Interface edits in a nanobody designed against a Marinococcus DUF2513 protein

The target was a DUF2513 domain-containing protein from Marinococcus: MVMERDMESIRKLLIDLKEQKPGFSLTSKNEETDYYMYLLTDGGLIEATRHKTLSKQVTSYHNIKITFAGHDFIDVAEDDNIWNKTQEKAMEKGWSMSNIPLTVLTDLLKTTLYQHLSND

The starting nanobody, numbered sequentially along its chain, was: QVQLQESGGGLEQPGGSLRLSCATSGVIVRFYQMGWYRQAPGKQRELVATFINDDLIRYADFVEGRFTISRDNAKNTVYLQMNGLRPEDTAVYYCHAKAYLFGRSGSPHYWGQGTQVTVSS

This is the structural model for those sequences.
Amino acid sequence: MVMERDMESIRKLLIDLKEQKPGFSLTSKNEETDYYMYLLTDGGLIEATRHKTLSKQVTSYHNIKITFAGHDFIDVAEDDNIWNKTQEKAMEKGWSMSNIPLTVLTDLLKTTLYQHLSND
Amino acid sequence: QVQLQESGGGLEQPGGSLRLSCATSGVIVRFYQMGWYRQAPGKQRELVATFINDDLIRYADFVEGRFTISRDNAKNTVYLQMNGLRPEDTAVYYCHAKAYLFGRSGSPHYWGQGTQVTVSS
């Protein structure tokens, strides 16, 4: 089964991580979770040290922290109105949530937020 | 109405094992952040282990791989397997549930009445 990047899943995972104390450690037994943890790290939204057991059944993540870019993303993306509007704008421009680059999505989120604040 | 009922505590020798259970009603454990906390006399309640979502688990540093949290969604029950028990693990252990409200702090917290774990010296 090919694991696909899904920005909704990235959003949900980041929000779950935001509730934790910086520098915390987690364990996982799920390959899909491990894939999204990798995407968050590769995309610069979190920092973490990853260790996988020889059996490959358990992965531990140490010294987890959300980066400045990760916080910028979460702060805008956790608002459902802003998120939904951003998804609509992305689709209008031919992007899907499975292929939109993180940088493009982040820019759309910020633009959508600024438009919302300007209209108040 | 949310109710959490712990069981499985007791007296054990150092190096021994106990399995705690938390039977729940009024919650569906899959939709809550379920966890275990403990409180020894004269100390503040502290985290032992918790699910932060369906898959990710946070363990306190003092657990050192000795305890494992798990759940059975069909039985609506959460467990804490405690191995390698030490006298300092002596405490009342509480089941905890936090409503899983996506991206929201301030979700309600629910606590059981606790089960005593005593490890003799």
């Amino acid at each position: 089964m090919v694991m696909e990047r899904d920005m909704e899943s990235i959003r949900k995972l980041l929000i779950d991580l935001k509730e934790q104390k910086p520098g915390f450690s987690l364990t996982s037994k799920n390959e899909e979770t491990d894939y999204y943890m990798y995407l968050l790290t590769d995309g610069g939204l979190i920092e973490a040290t990853r260790h996988k057991t020889l059996s490959k059944q358990v992965t531990s993540y140490h010294n987890i922290k959300i980066t400045f870019a990760g916080h910028d993303f979460i702060d805008v993306a956790e608002d459902d109105n802003i998120w939904n509007k951003t998804q609509e704008k992305a689709m209008e421009k031919g992007w899907s949530m499975s292929n939109i680059p993180l940088t493009v999505l982040t820019d759309l989120l910020k633009t959508t937020l600024y438009q919302h604040l300007s209209n108040d | 109405q949310v109710q959490l009922q712990e069981s499985g505590g007791g007296l054990e020798q150092p190096g021994g094992s106990l399995r705690l259970s938390c039977a729940t009603s009024g919650v569906i454990v899959r939709f809550y952040q379920m966890g275990w906390y403990r409180q020894a006399p004269g100390k503040q309640r502290e985290l032992v282990a918790t699910f932060i979502n369906d898959d990710l688990i946070r363990y306190a540093d003092f657990v050192e791989g000795r305890f494992t949290i798990s759940r059975d969604n069909a039985k609506n029950t959460v467990y804490l397997q405690m191995n390698g028990l030490r006298p300092e693990d002596t405490a009342v252990y509480y089941c905890h549930a936090k409503a899983y409200l996506f991206g929201r702090s301030g979700s309600p917290h629910y606590w059981g009445q606790g089960t005593q774990v005593t490890v003799s010296s």

All structures and binding effects described here were predicted by computation, and none was measured experimentally.

The first mutant made the binder edits I57->S + R58->T in CDR2 and F102->E in CDR3. The starting design had no reliable pose from which to assign contacts. Predicted affinity decreased, and the start remained the running best. The mutant also lacked a reliable pose, leaving the decrease unexplained.

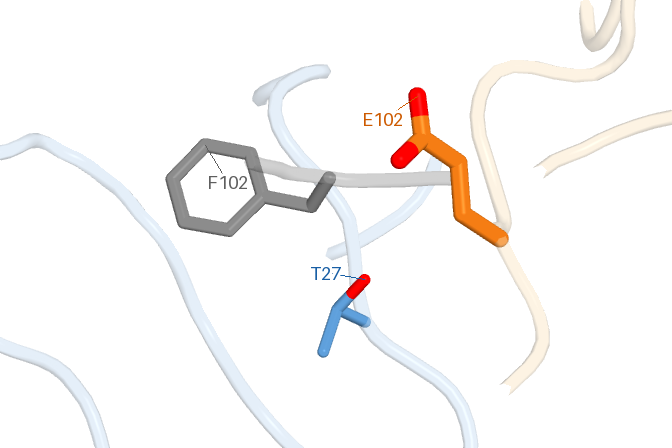
Binder edit F102->E is shown with target T27, with the old side chain gray, the new one orange and the target residue blue. Throughout, dashed lines are the polar contacts of just the one model drawn; the description keeps to bonds found in a majority of the models.

The next mutant, D55->G + Y100->H + S107->E, also replaced residues with no assignable contacts. It was computed to be favorable and became the running best. A defined pose emerged in which binder G55 formed a backbone-to-backbone hydrogen bond with target K29, and H100 hydrogen-bonded to target D16; E107 had no steady partner. Glycine's flexibility may have let CDR2 meet the target backbone, although its contribution was not isolated.

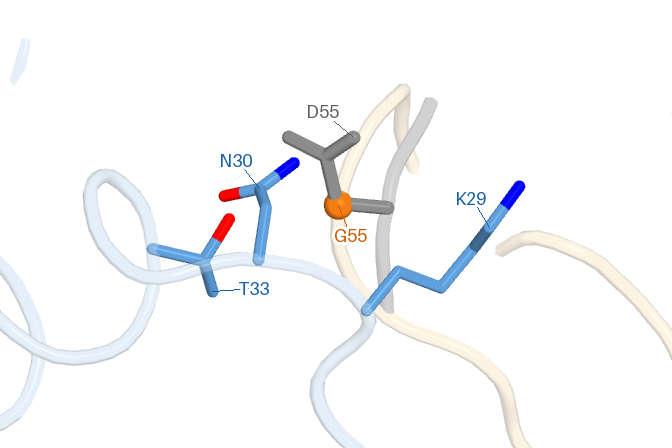
Binder edit D55->G is shown with target K29, N30 and T33.

In I52->P + F102->H, the original isoleucine had rested against target D16, Q20 and L26, and the phenylalanine against target K12 and I15. Predicted affinity decreased sharply, and the edits were dropped. No dependable pose remained. Proline may have distorted CDR2, and histidine offered a less hydrophobic ring.

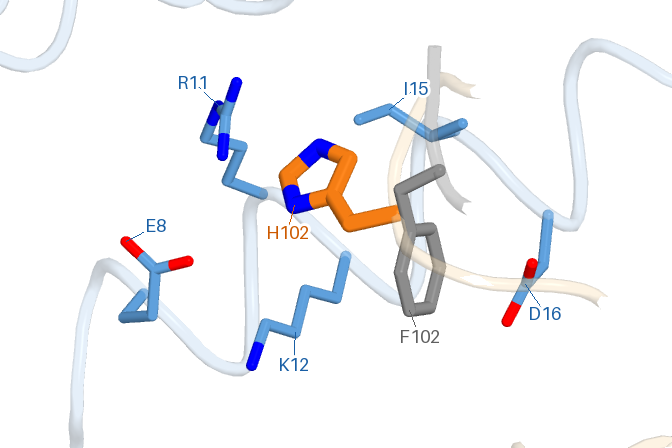
Binder edit F102->H is shown with target E8, R11, K12, I15 and D16.

G55->A + R58->K + F102->P changed the glycine paired with target K29 and the same phenylalanine. Binder R58 had hydrogen-bonded to target Q20 and lain against target L26, near the like-charged target K21. The combination was predicted to impair binding and was not kept. The mutant could not be placed reliably, possibly because alanine and proline restricted the loop backbones.

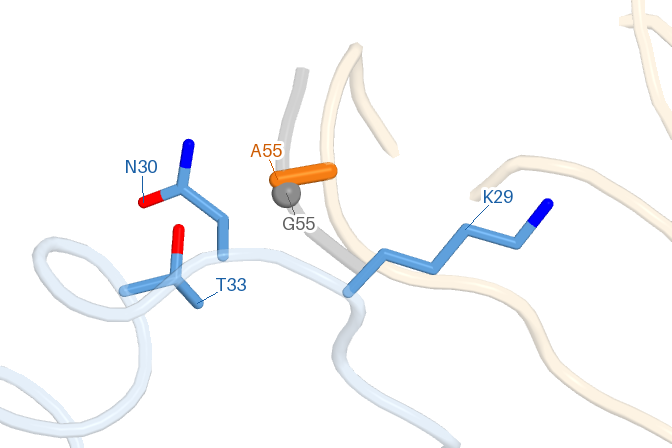
Binder edit G55->A is shown with target K29, N30 and T33.

I52->Y + G55->S + F102->Q again altered the isoleucine beside target D16, Q20 and L26, the glycine at target K29 and the ring against target K12 and I15. It was computed to be strongly unfavorable and was discarded. The pose became uncertain; crowding in CDR2 and loss of nonpolar surface in CDR3 were both plausible causes.

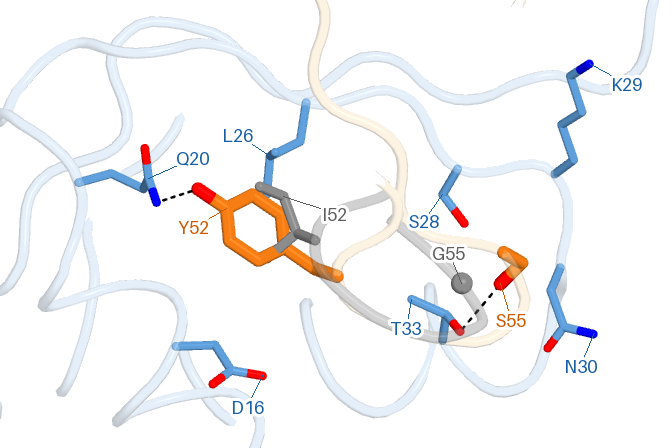
Binder edits G55->S + I52->Y are shown with target D16, Q20, L26 and K29.

Of the residues replaced in Y32->N + N53->M + R104->S, only N53 had a steady contact, a hydrogen bond to target D16. Predicted affinity increased, and all three edits were carried forward. In a shifted pose, M53 packed against target L13 and Y36, the S104 backbone hydrogen-bonded to target K12, and N32 grazed target K12 and D16. Binder Q33 took up hydrogen bonding to target D16, and L56 reached target L13, while I52 lost target L26 and F102 lost target K12 and I15. Covering a nonpolar helical patch with methionine, while another residue satisfied the aspartate, may have outweighed those losses.

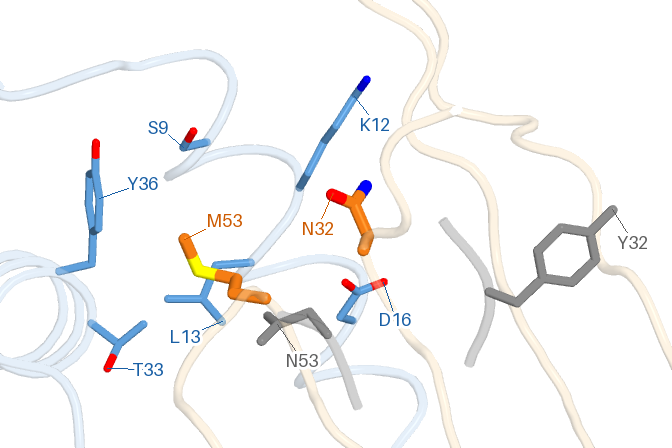
Binder edits N53->M + Y32->N are shown with target K12, L13, D16 and Y36.

L56->V + I57->L + G103->R replaced a leucine nestled among target L13, L26, S28, T33 and M37. The I57 and G103 backbones had hydrogen-bonded to target T27 and E8, respectively. A large decrease in predicted affinity followed, and the running best stood. No clear pose was found. Valine may have been too short for the leucine's site, or arginine may have disturbed the CDR3 turn.

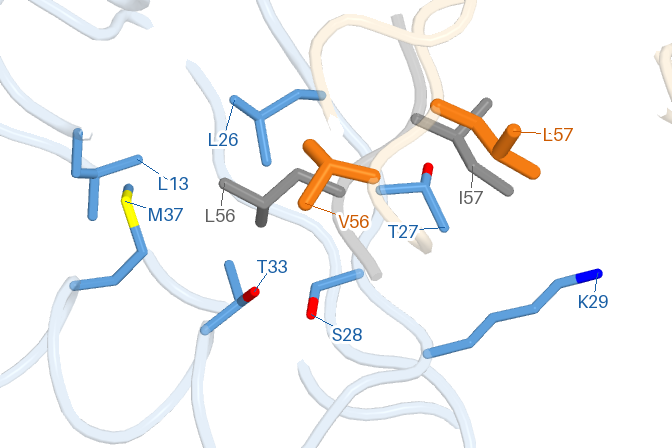
Binder edits L56->V + I57->L are shown with target L13, L26, T27, T33 and M37.

D54->P + L56->M changed that leucine together with an aspartate that only brushed target N30 and T33. The pair was predicted to impair binding severely and was set aside. The binding mode was unresolved. Proline could have bent the loop, and methionine, although hydrophobic, lacked leucine's branched shape.

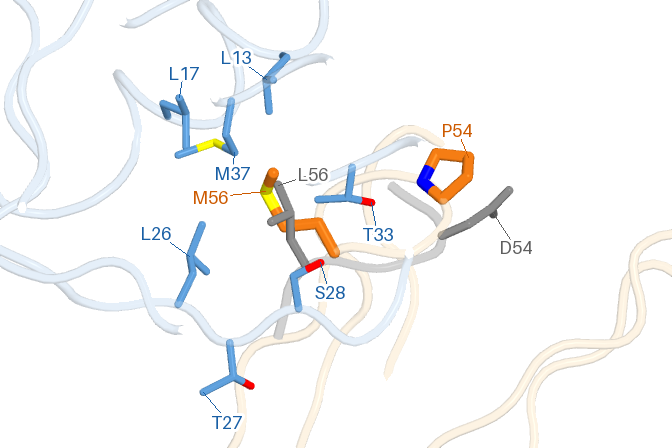
Binder edits L56->M + D54->P are shown with target L13, L26, T33 and M37.

D54->G + S105->V + P108->D replaced the same aspartate, a proline without a steady partner, and a serine that lay against target E78 and hydrogen-bonded to its backbone and to target D80. Predicted affinity decreased greatly, and the mutant was dropped. Without a trustworthy pose, the loss could not be traced to any one edit, though altered loop conformations were a possibility.

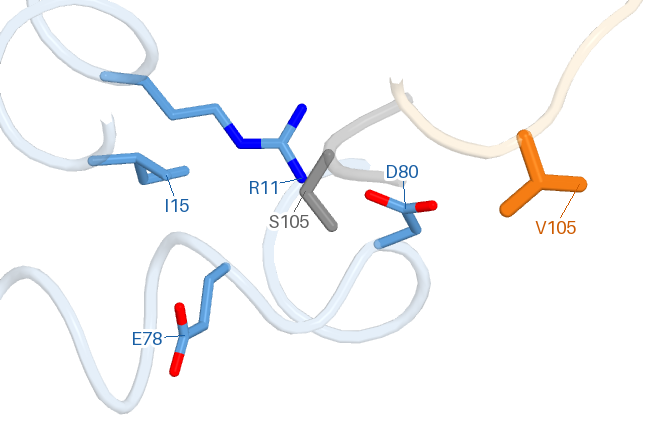
Binder edit S105->V is shown with target R11, I15, E78 and D80.

In Q33->V + M53->L + G55->A, the glutamine had hydrogen-bonded to target D16 and E19, the methionine had covered target L13 and Y36, and the glycine had paired with target K29. The set was computed to be highly unfavorable and was not retained. Its placement was uncertain. Valine's side chain could not bond to the two carboxylates, and the other edits may have spoiled the fit of CDR2.

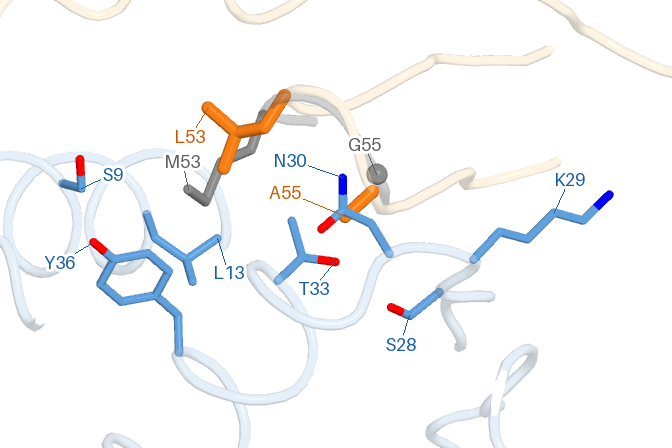
Binder edits M53->L + G55->A are shown with target L13, K29 and Y36.

L56->T + R58->H replaced the leucine between target L13, L26 and M37 and an arginine that now lay along target F24 and L26. Predicted affinity decreased steeply, leaving the running best unchanged. No reliable complex emerged, perhaps because both replacements covered this nonpolar surface less well.

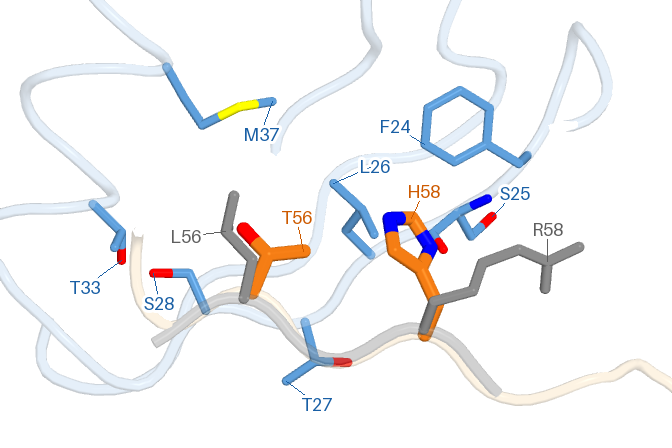
Binder edits L56->T + R58->H are shown with target F24, L26, T33 and M37.

H100->Y + S105->V changed a histidine resting on target K12 and the serine bonded to target E78 and D80. This mutant was predicted to improve binding and became the running best. The restored Y100 contacted target K12 and D16 and hydrogen-bonded to the latter. V105 packed against target R11, I15 and E78 while keeping the backbone bond to target D80, which also gained a hydrogen bond from binder S104. Added packing probably compensated for the lost serine hydroxyl. The result also suggested that histidine had not been essential to the earlier gain, and that valine's previous poor showing depended on its accompanying edits.

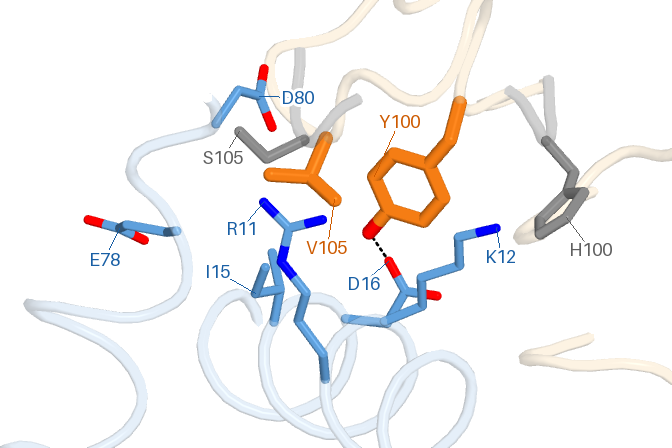
Binder edits S105->V + H100->Y are shown with target R11, K12, I15, D16, E78 and D80.

I52->K + L56->H + K98->R altered the isoleucine against target D16 and Q20, the leucine against target L26, S28, T33 and M37, and a lysine salt-bridged to target D16 and E19. The edits were computed to be very unfavorable and were discarded. The pose was no longer well defined. Since arginine preserved the charge at position 98, polar groups at the two packing positions seemed the likelier cause.

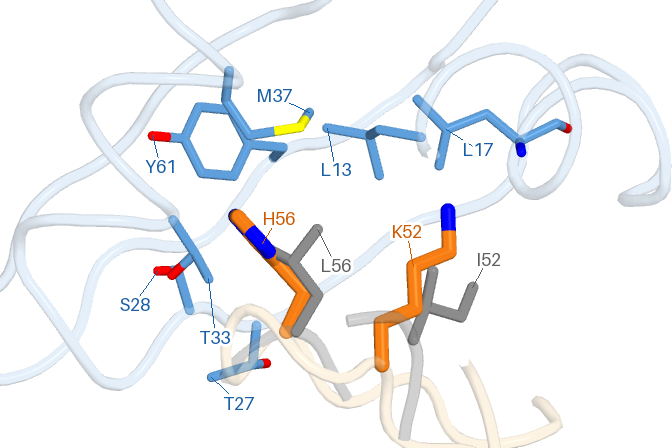
Binder edits L56->H + I52->K are shown with target L13, S28, T33 and M37.

In M53->Q + I57->N, the methionine had touched target L13, T33 and Y36, while the isoleucine had paired with the target T27 backbone and leaned on target K29. Predicted affinity decreased markedly, and neither edit was kept. The mutant had no convincing pose. An amide was probably a poor substitute for methionine on the nonpolar patch, although asparagine could also have contributed.

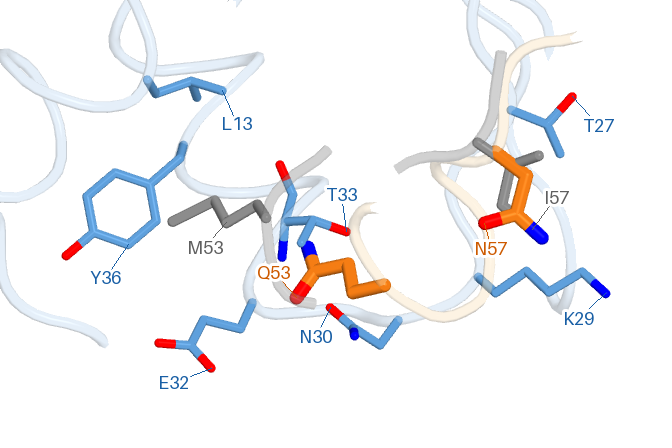
Binder edits M53->Q + I57->N are shown with target L13, T27, K29, T33 and Y36.

N32->R + I57->Q changed that isoleucine and an asparagine in glancing contact with target K12 and D16. Predicted affinity was essentially unchanged, so the running best was retained. R32 formed a salt bridge with target D16, and it packed against target K12 and bonded to its backbone, bringing two positive charges close. Q57 kept the backbone bond to target T27, but G55 lost its bond to target K29 and L56 lost contact with target S28. Gains and losses appeared to cancel.

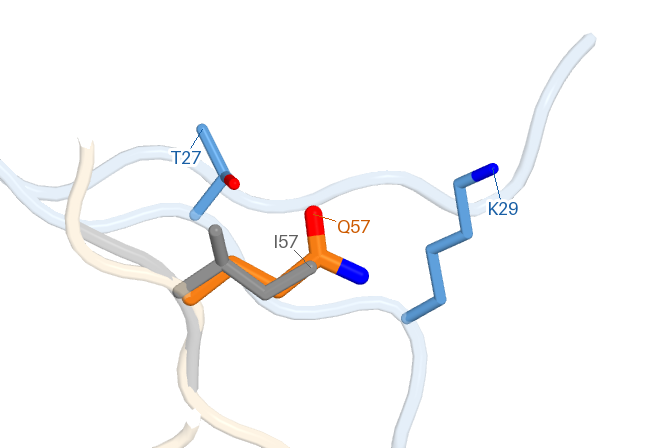
Binder edit I57->Q is shown with target T27 and K29.

M34->L + G106->R replaced a methionine with no steady target contact and a glycine that skimmed target D80. Predicted affinity increased, and both edits were carried forward. L34 still had no steady partner and R106 only grazed target D80, though the binder G103 backbone gained a hydrogen bond to target R11. The edited residues' own contacts did not explain the gain, which may have reflected a subtle loop adjustment.

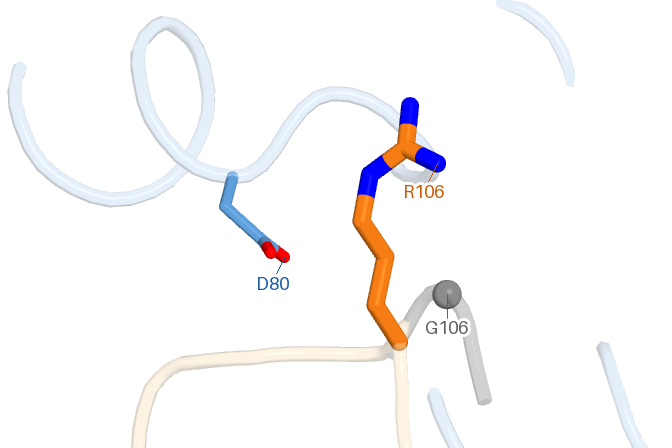
Binder edit G106->R is shown with target D80.

G55->Y + L56->S + E107->T changed the glycine paired with target K29, the leucine in the nonpolar patch, and a glutamate that by now formed a salt bridge with target K12. The combination was predicted to impair binding greatly and was dropped. No credible pose remained, plausibly because it crowded the turn while removing both hydrophobic packing and a charge pair.

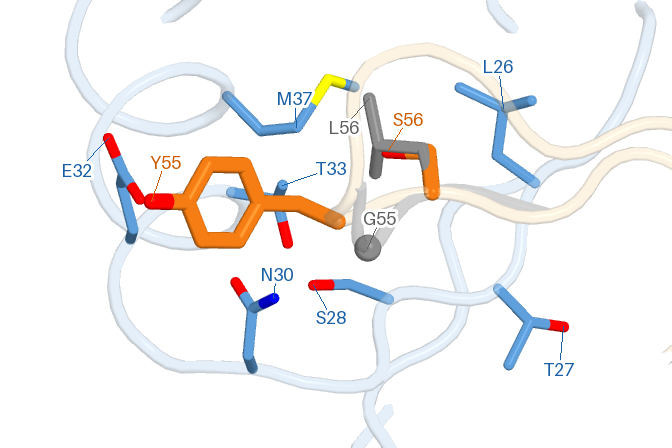
Binder edits G55->Y + L56->S are shown with target L26, S28, N30, T33 and M37.

The best design overall carried Y32->N + M34->L + N53->M + D55->G + R104->S + S105->V + G106->R + S107->E. It had a confidently modelled interface and far higher predicted affinity than the start. Its sequence was: QVQLQESGGGLEQPGGSLRLSCATSGVIVRFNQLGWYRQAPGKQRELVATFIMDGLIRYADFVEGRFTISRDNAKNTVYLQMNGLRPEDTAVYYCHAKAYLFGSVREPHYWGQGTQVTVSS

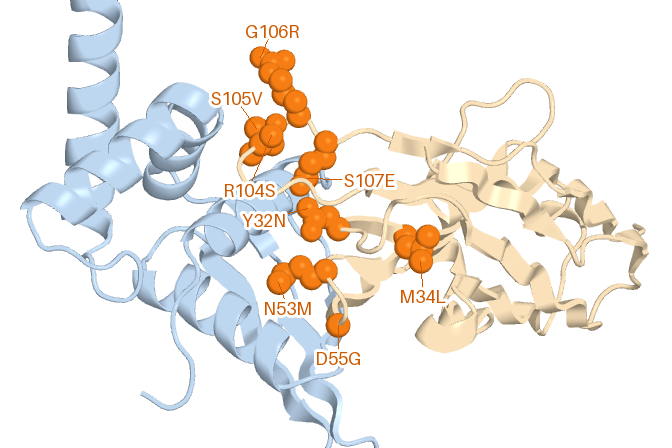
The final complex is shown with the target pale blue, the binder pale orange and the side chains that differ from the start as orange spheres.

The predictions favored a binder whose CDR2 covered the target's nonpolar surface, with M53 against target L13 and Y36, L56 among target L13, L26 and M37, and R58 along target F24 and L26. Backbone hydrogen bonds from binder positions 55 and 57 to target K29 and T27 accompanied this packing. Position 55 appeared to need glycine, whereas position 57 tolerated glutamine in one combination. The acidic target residues D16 and E19 were matched by a hydrogen-bond donor at binder Q33 and a positive charge at K98. In CDR3, the favored arrangement placed aromatic Y100 and acidic E107 against target K12, F102 against target E8, and small, nonpolar V105 against target R11, I15 and E78, supported by backbone hydrogen bonds along the loop.

The predictions disfavored every mutant that replaced binder L56, G55, M53, I52 or F102, even conservatively, and every mutant that introduced a proline into these loops. Because edits were always made in combination, these patterns pointed to positions worth preserving without establishing the cost of any single substitution.